Side-chain replacements in a nanobody against a flavin reductase domain-containing protein

The starting design is a 120-residue nanobody: DVQLVESGGGLVQPGGSLRLSCAASGFTFSNYWLGWFRQAPGKEREFIGSISMNGRITFYAVSEKGRFTISRDNSKNTLYLQMNSLRPEDTAVYYCAAIKGNKLPRDGYWGQGTLVTVSS

Its target is a flavin reductase domain-containing protein from Actinomycetes, possibly one domain of it: MKTLTSDLTQDVSRLRRLYGRYPTGVAAICAVRDGQPVGIVATSFTPVSIEPALVSICVQHTSTTWPRLSRDGHVGISVLAEGHAEVSRQLAAKTGDRFAGLTWFAGDSSAVFLADAAAWLDCRITSSITAGDHDVVLLEVTGAADDDTVSPLIFHDSRFRTMLADD

Folding the sequences together gives this model.
């Protein structure tokens, strides 16, 4: 018999583990800044609206990359595929060249898209809302593509997983 | 000795259709993403869409609203743009481009363009 307690909310590791019980996709948010690709990874990507076409991500206030990435208001979002687990770890790394060995493509808006993803969204940042230790960032979709033959990358229990195929 | 040559432009009535071609030479066509762009008089160059190296993935700007279809034939080193339900606002010079991964579109190979005029 287990009892819900407030101890989970005061233990950051326990709360993160609890949040990880909710499975998510994985998105890379990338753009060219000063002639170089820049990006972050988020498991908080959420479709918001069809008309207008809106999506959201949550970005930590401590992100050292987001201020540079968001500077020009346009980013590319790649919905990562099951083959991108190492790409996700590399983009999240604190040291090294985050884009070394990756294949990417740039659009006219300086958005960057990673090859072999499940979907791509060319986005314009429209607003941000402070929410505790994160901002909820709202983005308008201005261009899109997908590859329906590619299975998405799943994040669950602090691990990368793959989807079970249908019949 | 790299060339991209657009063809198929011309005068067409509103509601009509055109098919543009872009013939490529001097590089390994199948190793490039290809794109269509247009520029109307007095306006900035506008992205229309792009197609992956094997032709399986197409990316379209939302503004074209499903009227345009991009395809490629790697055996003929040719890129195509099928344009339907044409409007006067589609009047522009249309350019093809070949873009290698990890490069900006302005650093790719570009054709000289073909004029499309939509007028009654």

All structures and binding effects here are model predictions, and experiments might show something different. Numbering runs sequentially along each chain, without an antibody scheme.

The nanobody sits on target strands and their adjoining loops. Its CDR3 lies along target residues L102 to G107 and reaches V32, while CDR1 meets target F105. CDR2 covers a patch around target W120 and extends to D147 and T149, and the framework touches target D108, T142 and G143. Each variant is built on and compared with the current lead, the best design so far.

Binder K103, in CDR3, only grazes target W104 and A106. What does K103T do?

Result: The replacement is computed to be highly favorable and enters the current lead. Threonine makes the same faint contacts, so these do not explain the gain. Removing lysine's charge may help.

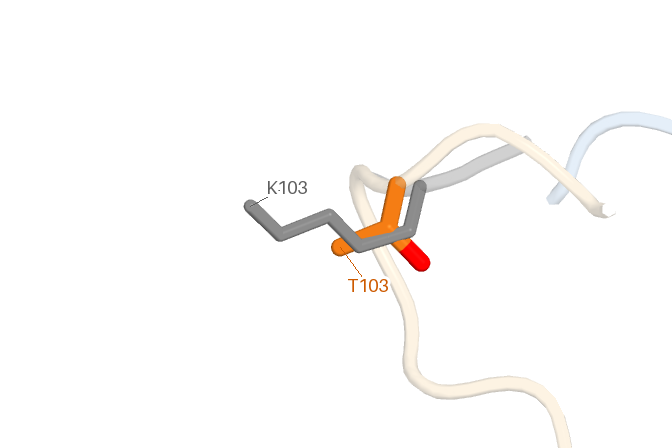
K103T in close-up, with the old side chain gray and the new one orange; target residues, blue in close-ups, are too distant to appear here. Here and below, any dashes link polar atoms that lie close in one sampled model; the text goes by what most predictions agree on, which may be fewer bonds.

In CDR3, binder G101 brushes target W104 and F105. Binder N102 hydrogen-bonds to the backbone of target L102 and W104, and also meets W104 through packing and a backbone-to-backbone bond. How does G101A with N102G fare?

Result: The pair is computed to be very unfavorable, and the current lead stays. No reliable binding pose emerges. Losing asparagine's side-chain bonds is a plausible cause, though this variant cannot separate the replacements.

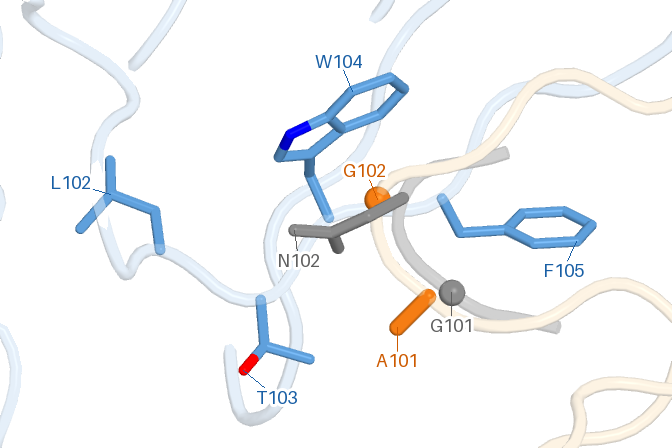
G101A and N102G beside target L102, T103, W104 and F105.

What if G101A is made alone, at the glycine that brushes target W104 and F105?

Result: This variant is computed to be favorable and becomes the current lead. Alanine rests against target F105, its methyl group probably filling a small gap. That points to N102G as the problem in the preceding pair.

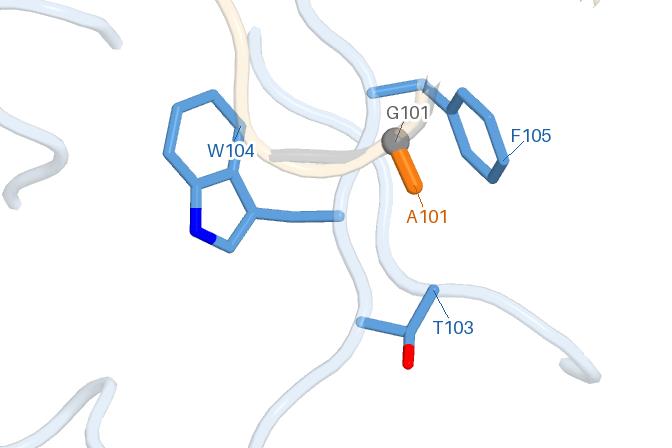
G101A with target T103, W104 and F105.

Binder F59, in CDR2, nestles among target F113, W120, D122 and G143 to A145. What follows when F59Y adds a hydroxyl?

Result: The effect is computed to be strongly unfavorable. Tyrosine gains a hydrogen bond to target D122 but loses the packing against F113 and W120. Accommodating the hydroxyl likely shifts the ring away from these aromatic partners.

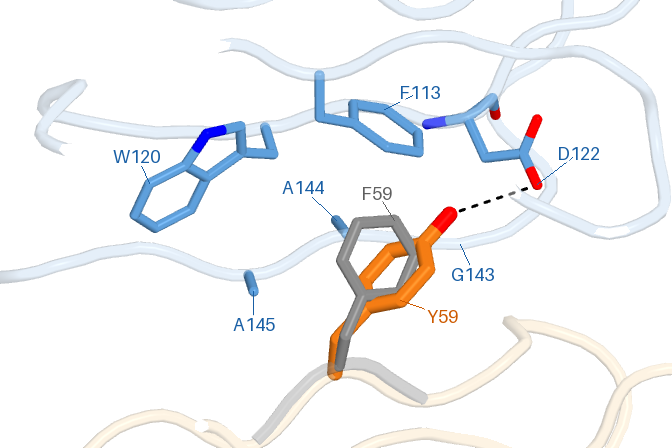
F59Y among target F113, W120, D122 and G143 to A145.

F59L puts leucine into that same patch, while I99D changes a CDR3 residue that skims target A106. How do they do together?

Result: Computed to be very unfavorable, this variant has no dependable pose. Leucine may fill the patch poorly, or the new charge may be costly.

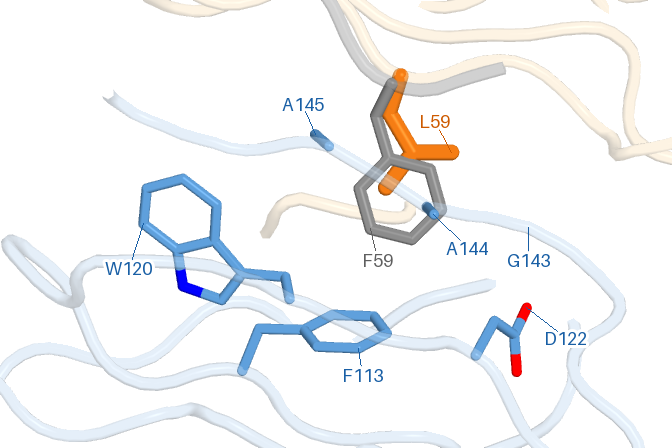
F59L overlaid on the earlier design's pose, with target F113, W120, D122 and G143 to A145.

Binder N102 bonds to the target backbone, and binder L104, also in CDR3, leans on target V32. What comes of N102L with L104V?

Result: Together they are computed to be highly unfavorable, and the pose is uncertain. Leucine's side chain cannot hydrogen-bond and valine has less reach, so either could contribute.

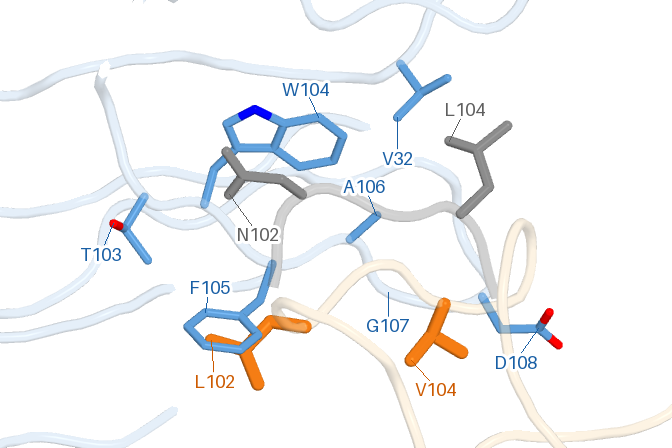
N102L and L104V overlaid on the earlier design's pose, with target V32 and T103 to D108.

N102Q keeps the amide that bonds to target L102 and W104 but lengthens the side chain by one carbon. What is the effect?

Result: Even this change is computed to be strongly unfavorable, leaving no trustworthy pose. The amide probably has to sit at just the right distance from the target backbone.

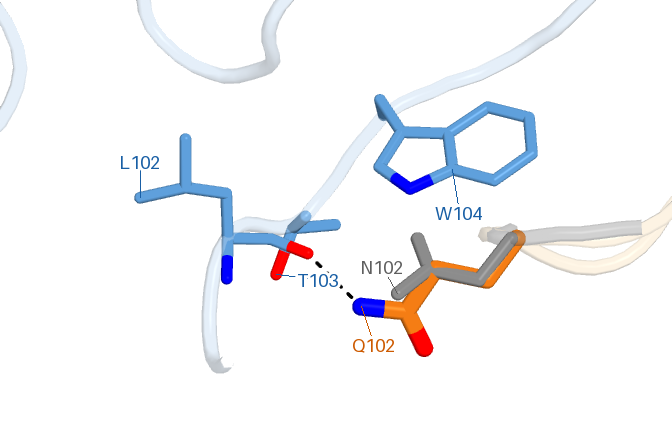
N102Q beside target L102, T103 and W104.

In CDR2, binder M53 has no consistent target contact, and binder T58 lightly touches target A144 and A145. How does M53E with T58K compare?

Result: The combination is computed to be favorable, and both replacements join the current lead. Glutamate just reaches target F105, while lysine keeps threonine's light contacts. These slight contacts do not explain the gain, and neither replacement can be credited alone.

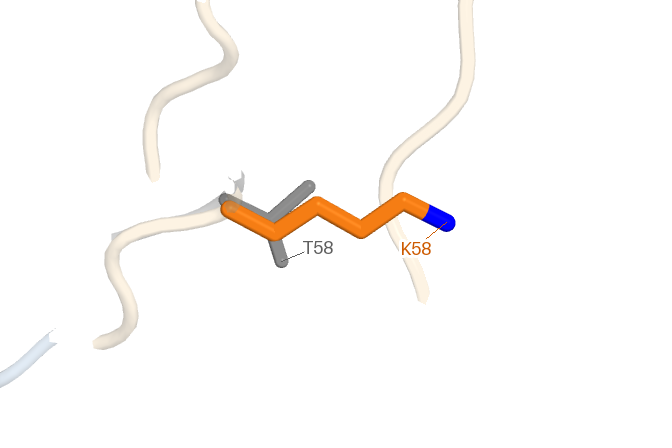
T58K, with no target residue near enough to be drawn.

Binder A101 rests on target F105, next to binder N102 and its bonds to target L102 and W104. What happens with A101V and N102G?

Result: This pair is computed to be very unfavorable. Valine lies against target T103 instead of F105, and glycine retains only the backbone-to-backbone bond with target W104. Main-chain pairing alone seems insufficient, though valine's bulk may share the blame.

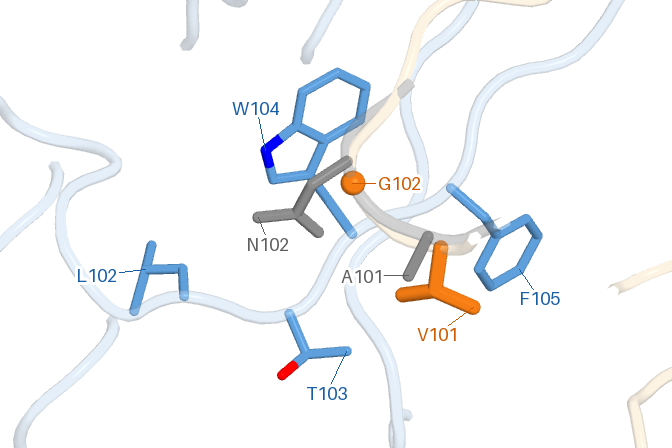
A101V and N102G with target L102, T103, W104 and F105.

N102V puts a branched, nonpolar group in place of the amide bonded to target L102 and W104. How does it fare?

Result: Valine is computed to be highly unfavorable, and the nanobody cannot be placed with confidence. Roughly matching asparagine's size apparently does not make up for its hydrogen bonds.

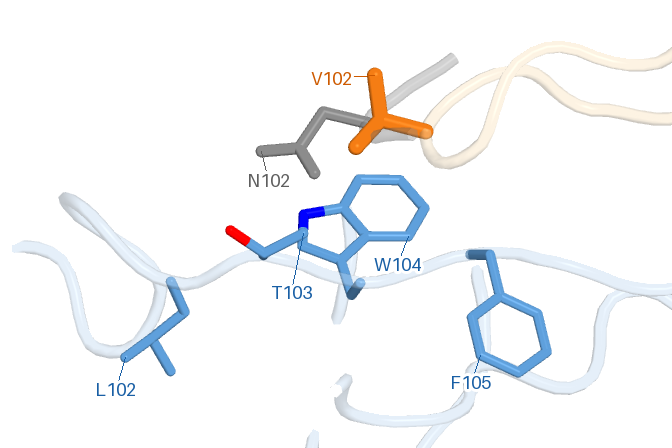
N102V near target L102, T103, W104 and F105.

What does F59T do to the design, given that the phenyl ring it replaces lies against target F113, W120 and their neighbors?

Result: It is computed to be strongly unfavorable, with no reliable pose. Threonine is probably too small and polar to cover this patch.

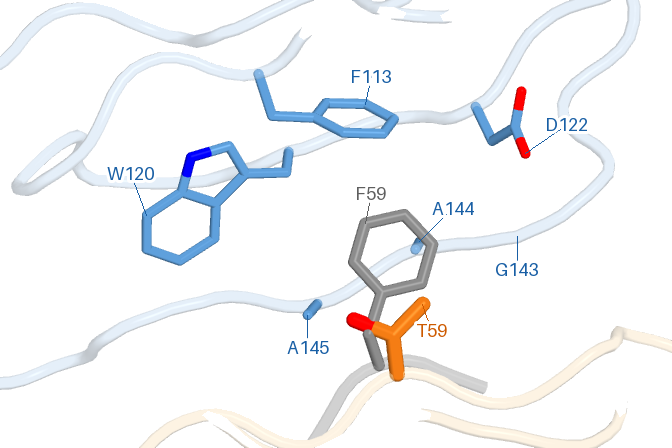
F59T among target F113, W120, D122 and G143 to A145.

Binder T103 makes glancing contact with target W104 and A106. Where does T103L leave the design?

Result: The replacement is computed to be about neutral, so threonine stays. Leucine touches the same residues just as lightly, suggesting that the earlier gain came more from removing lysine than from adding threonine.

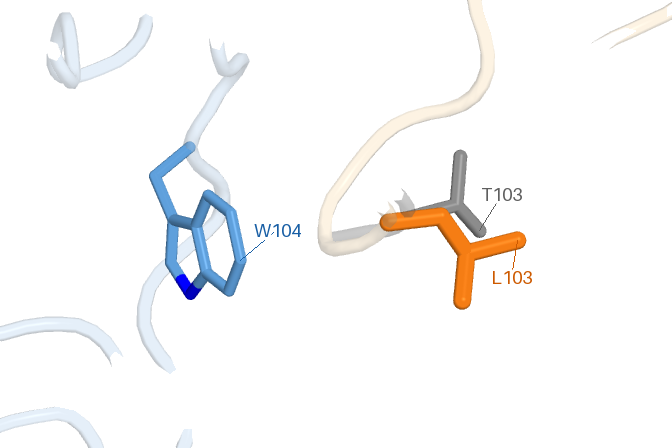
Binder T103L beside target W104.

Binder R56, in CDR2, forms a salt bridge with target D147 and a hydrogen bond to T149. What is the outcome of R56L?

Result: This variant is computed to be very unfavorable. Leucine makes no lasting target contact, and the loss of arginine's charge pairing and hydrogen bond is the likely cost.

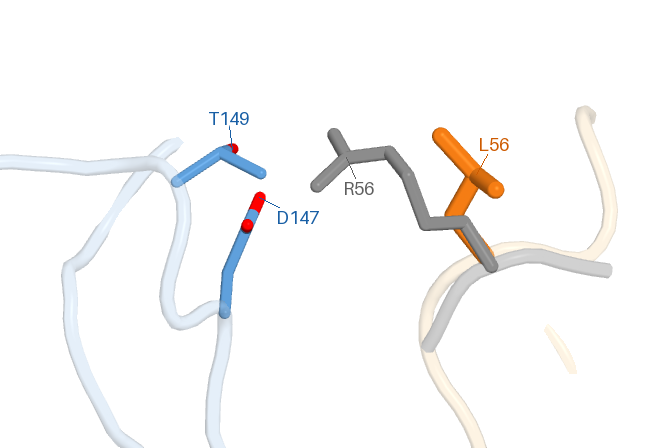
R56L with target D147 and T149.

Binder K100, in CDR3, only skims target F105. How does K100R compare?

Result: Little difference is computed, and lysine is retained. Arginine has the same charge and the same marginal contact, which may be why.

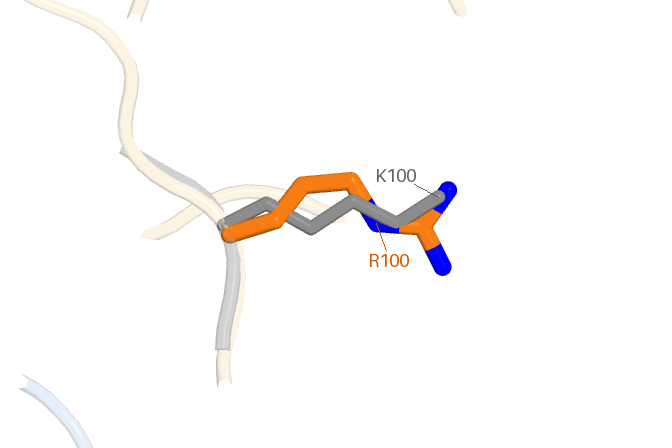
K100R, with no target residue close enough to show.

Binder W33, in CDR1, presses on target F105, while binder N102 bonds to target L102 and W104. What do W33F and N102M do together?

Result: They are computed to be highly unfavorable, and no clear pose results. Methionine's lack of an amide fits the other losses at binder position 102, but the smaller ring's share is unknown.

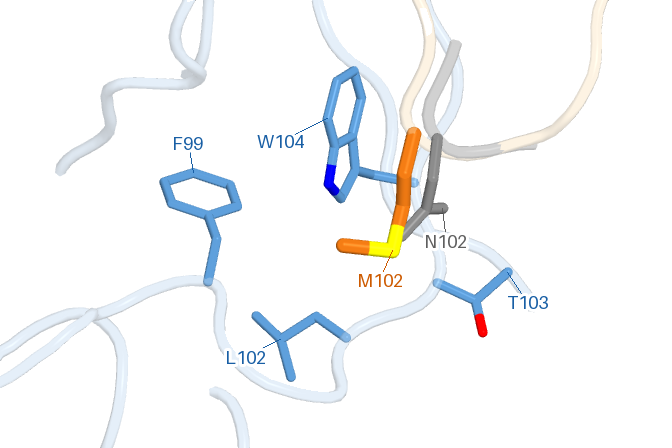
N102M with target F99, L102, T103 and W104.

N102W places a large ring where asparagine meets target L102 and W104. What follows?

Result: Tryptophan is computed to be strongly unfavorable and gives no dependable pose. Its indole can donate a hydrogen bond but presumably cannot reproduce the small amide's geometry.

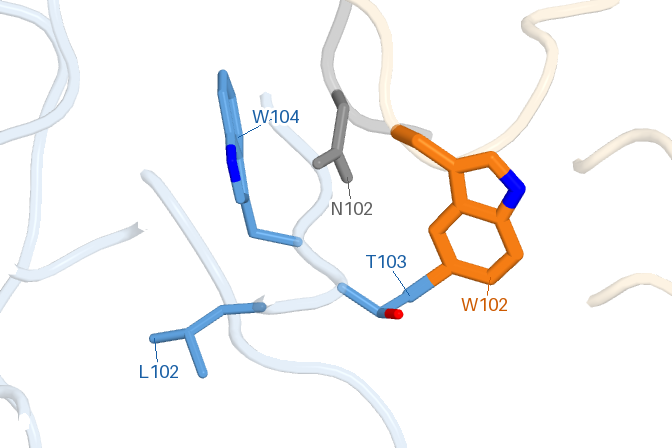
N102W beside target L102, T103 and W104.

W33Q exchanges the binder ring lying on target F105 for a flexible, polar side chain. How does the design respond?

Result: The change is computed to be roughly neutral, and the current lead keeps tryptophan. Glutamine still lies against target F105, and binder E53 now packs there too, perhaps compensating for the missing ring.

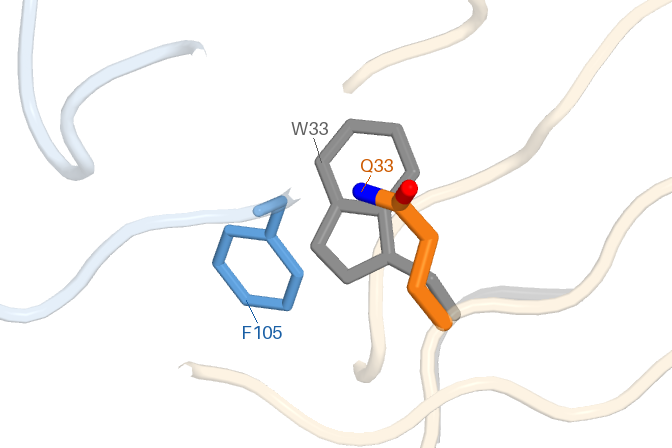
W33Q next to target F105.

What happens when N102Y substitutes a phenol for the amide bonded to target L102 and W104?

Result: The variant is computed to be very unfavorable, and its pose is unresolved. Tyrosine's hydroxyl probably sits too far out to restore asparagine's bonds.

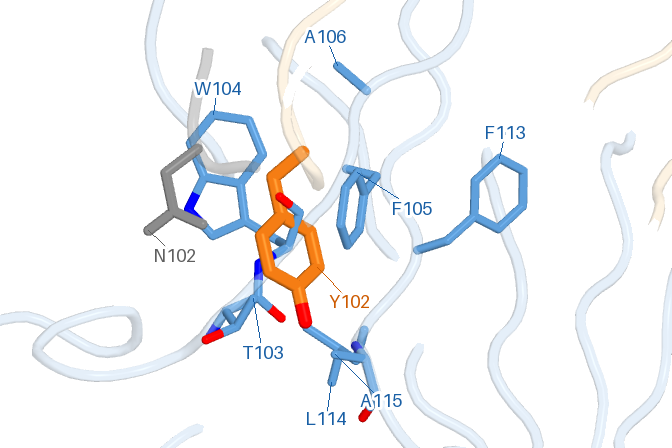
N102Y overlaid on the earlier design's pose, with target T103 to A106 and F113 to A115.

The best design overall carries K103T, G101A, M53E and T58K, has a confidently predicted interface, and is computed to be far more favorable than the start: DVQLVESGGGLVQPGGSLRLSCAASGFTFSNYWLGWFRQAPGKEREFIGSISENGRIKFYAVSEKGRFTISRDNSKNTLYLQMNSLRPEDTAVYYCAAIKANTLPRDGYWGQGTLVTVSS

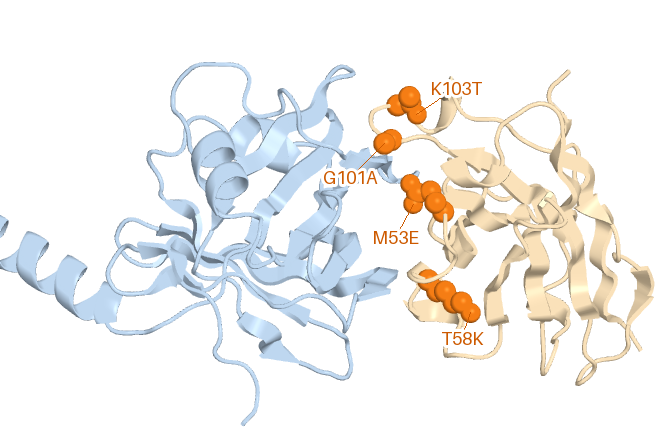
The whole final complex, with the target pale blue, the binder pale orange and the side chains that differ from the start as orange spheres.

The predictions favor a binder that keeps N102 for hydrogen bonds to the backbone of target L102 and W104, F59 for packing against target F113 and W120, and R56 for pairing with target D147 and T149. The framework adds modelled contacts that no variant tests: binder Y60 and V62 make backbone bonds with target A144 and T142, and binder R45 and K65 form salt bridges with target D108 and E51, respectively.

Around that core, the predictions favor alanine at binder position 101 against target F105, an uncharged threonine or leucine over lysine at binder position 103, and binder E53 and K58 as a pair. The binder tolerates glutamine at 33 and arginine at 100. The changes to avoid, by these predictions, are lengthening or removing the amide side chain at 102, adding a hydroxyl to the ring at 59 or swapping it for a small side chain, and trading the arginine at 56 for a nonpolar residue.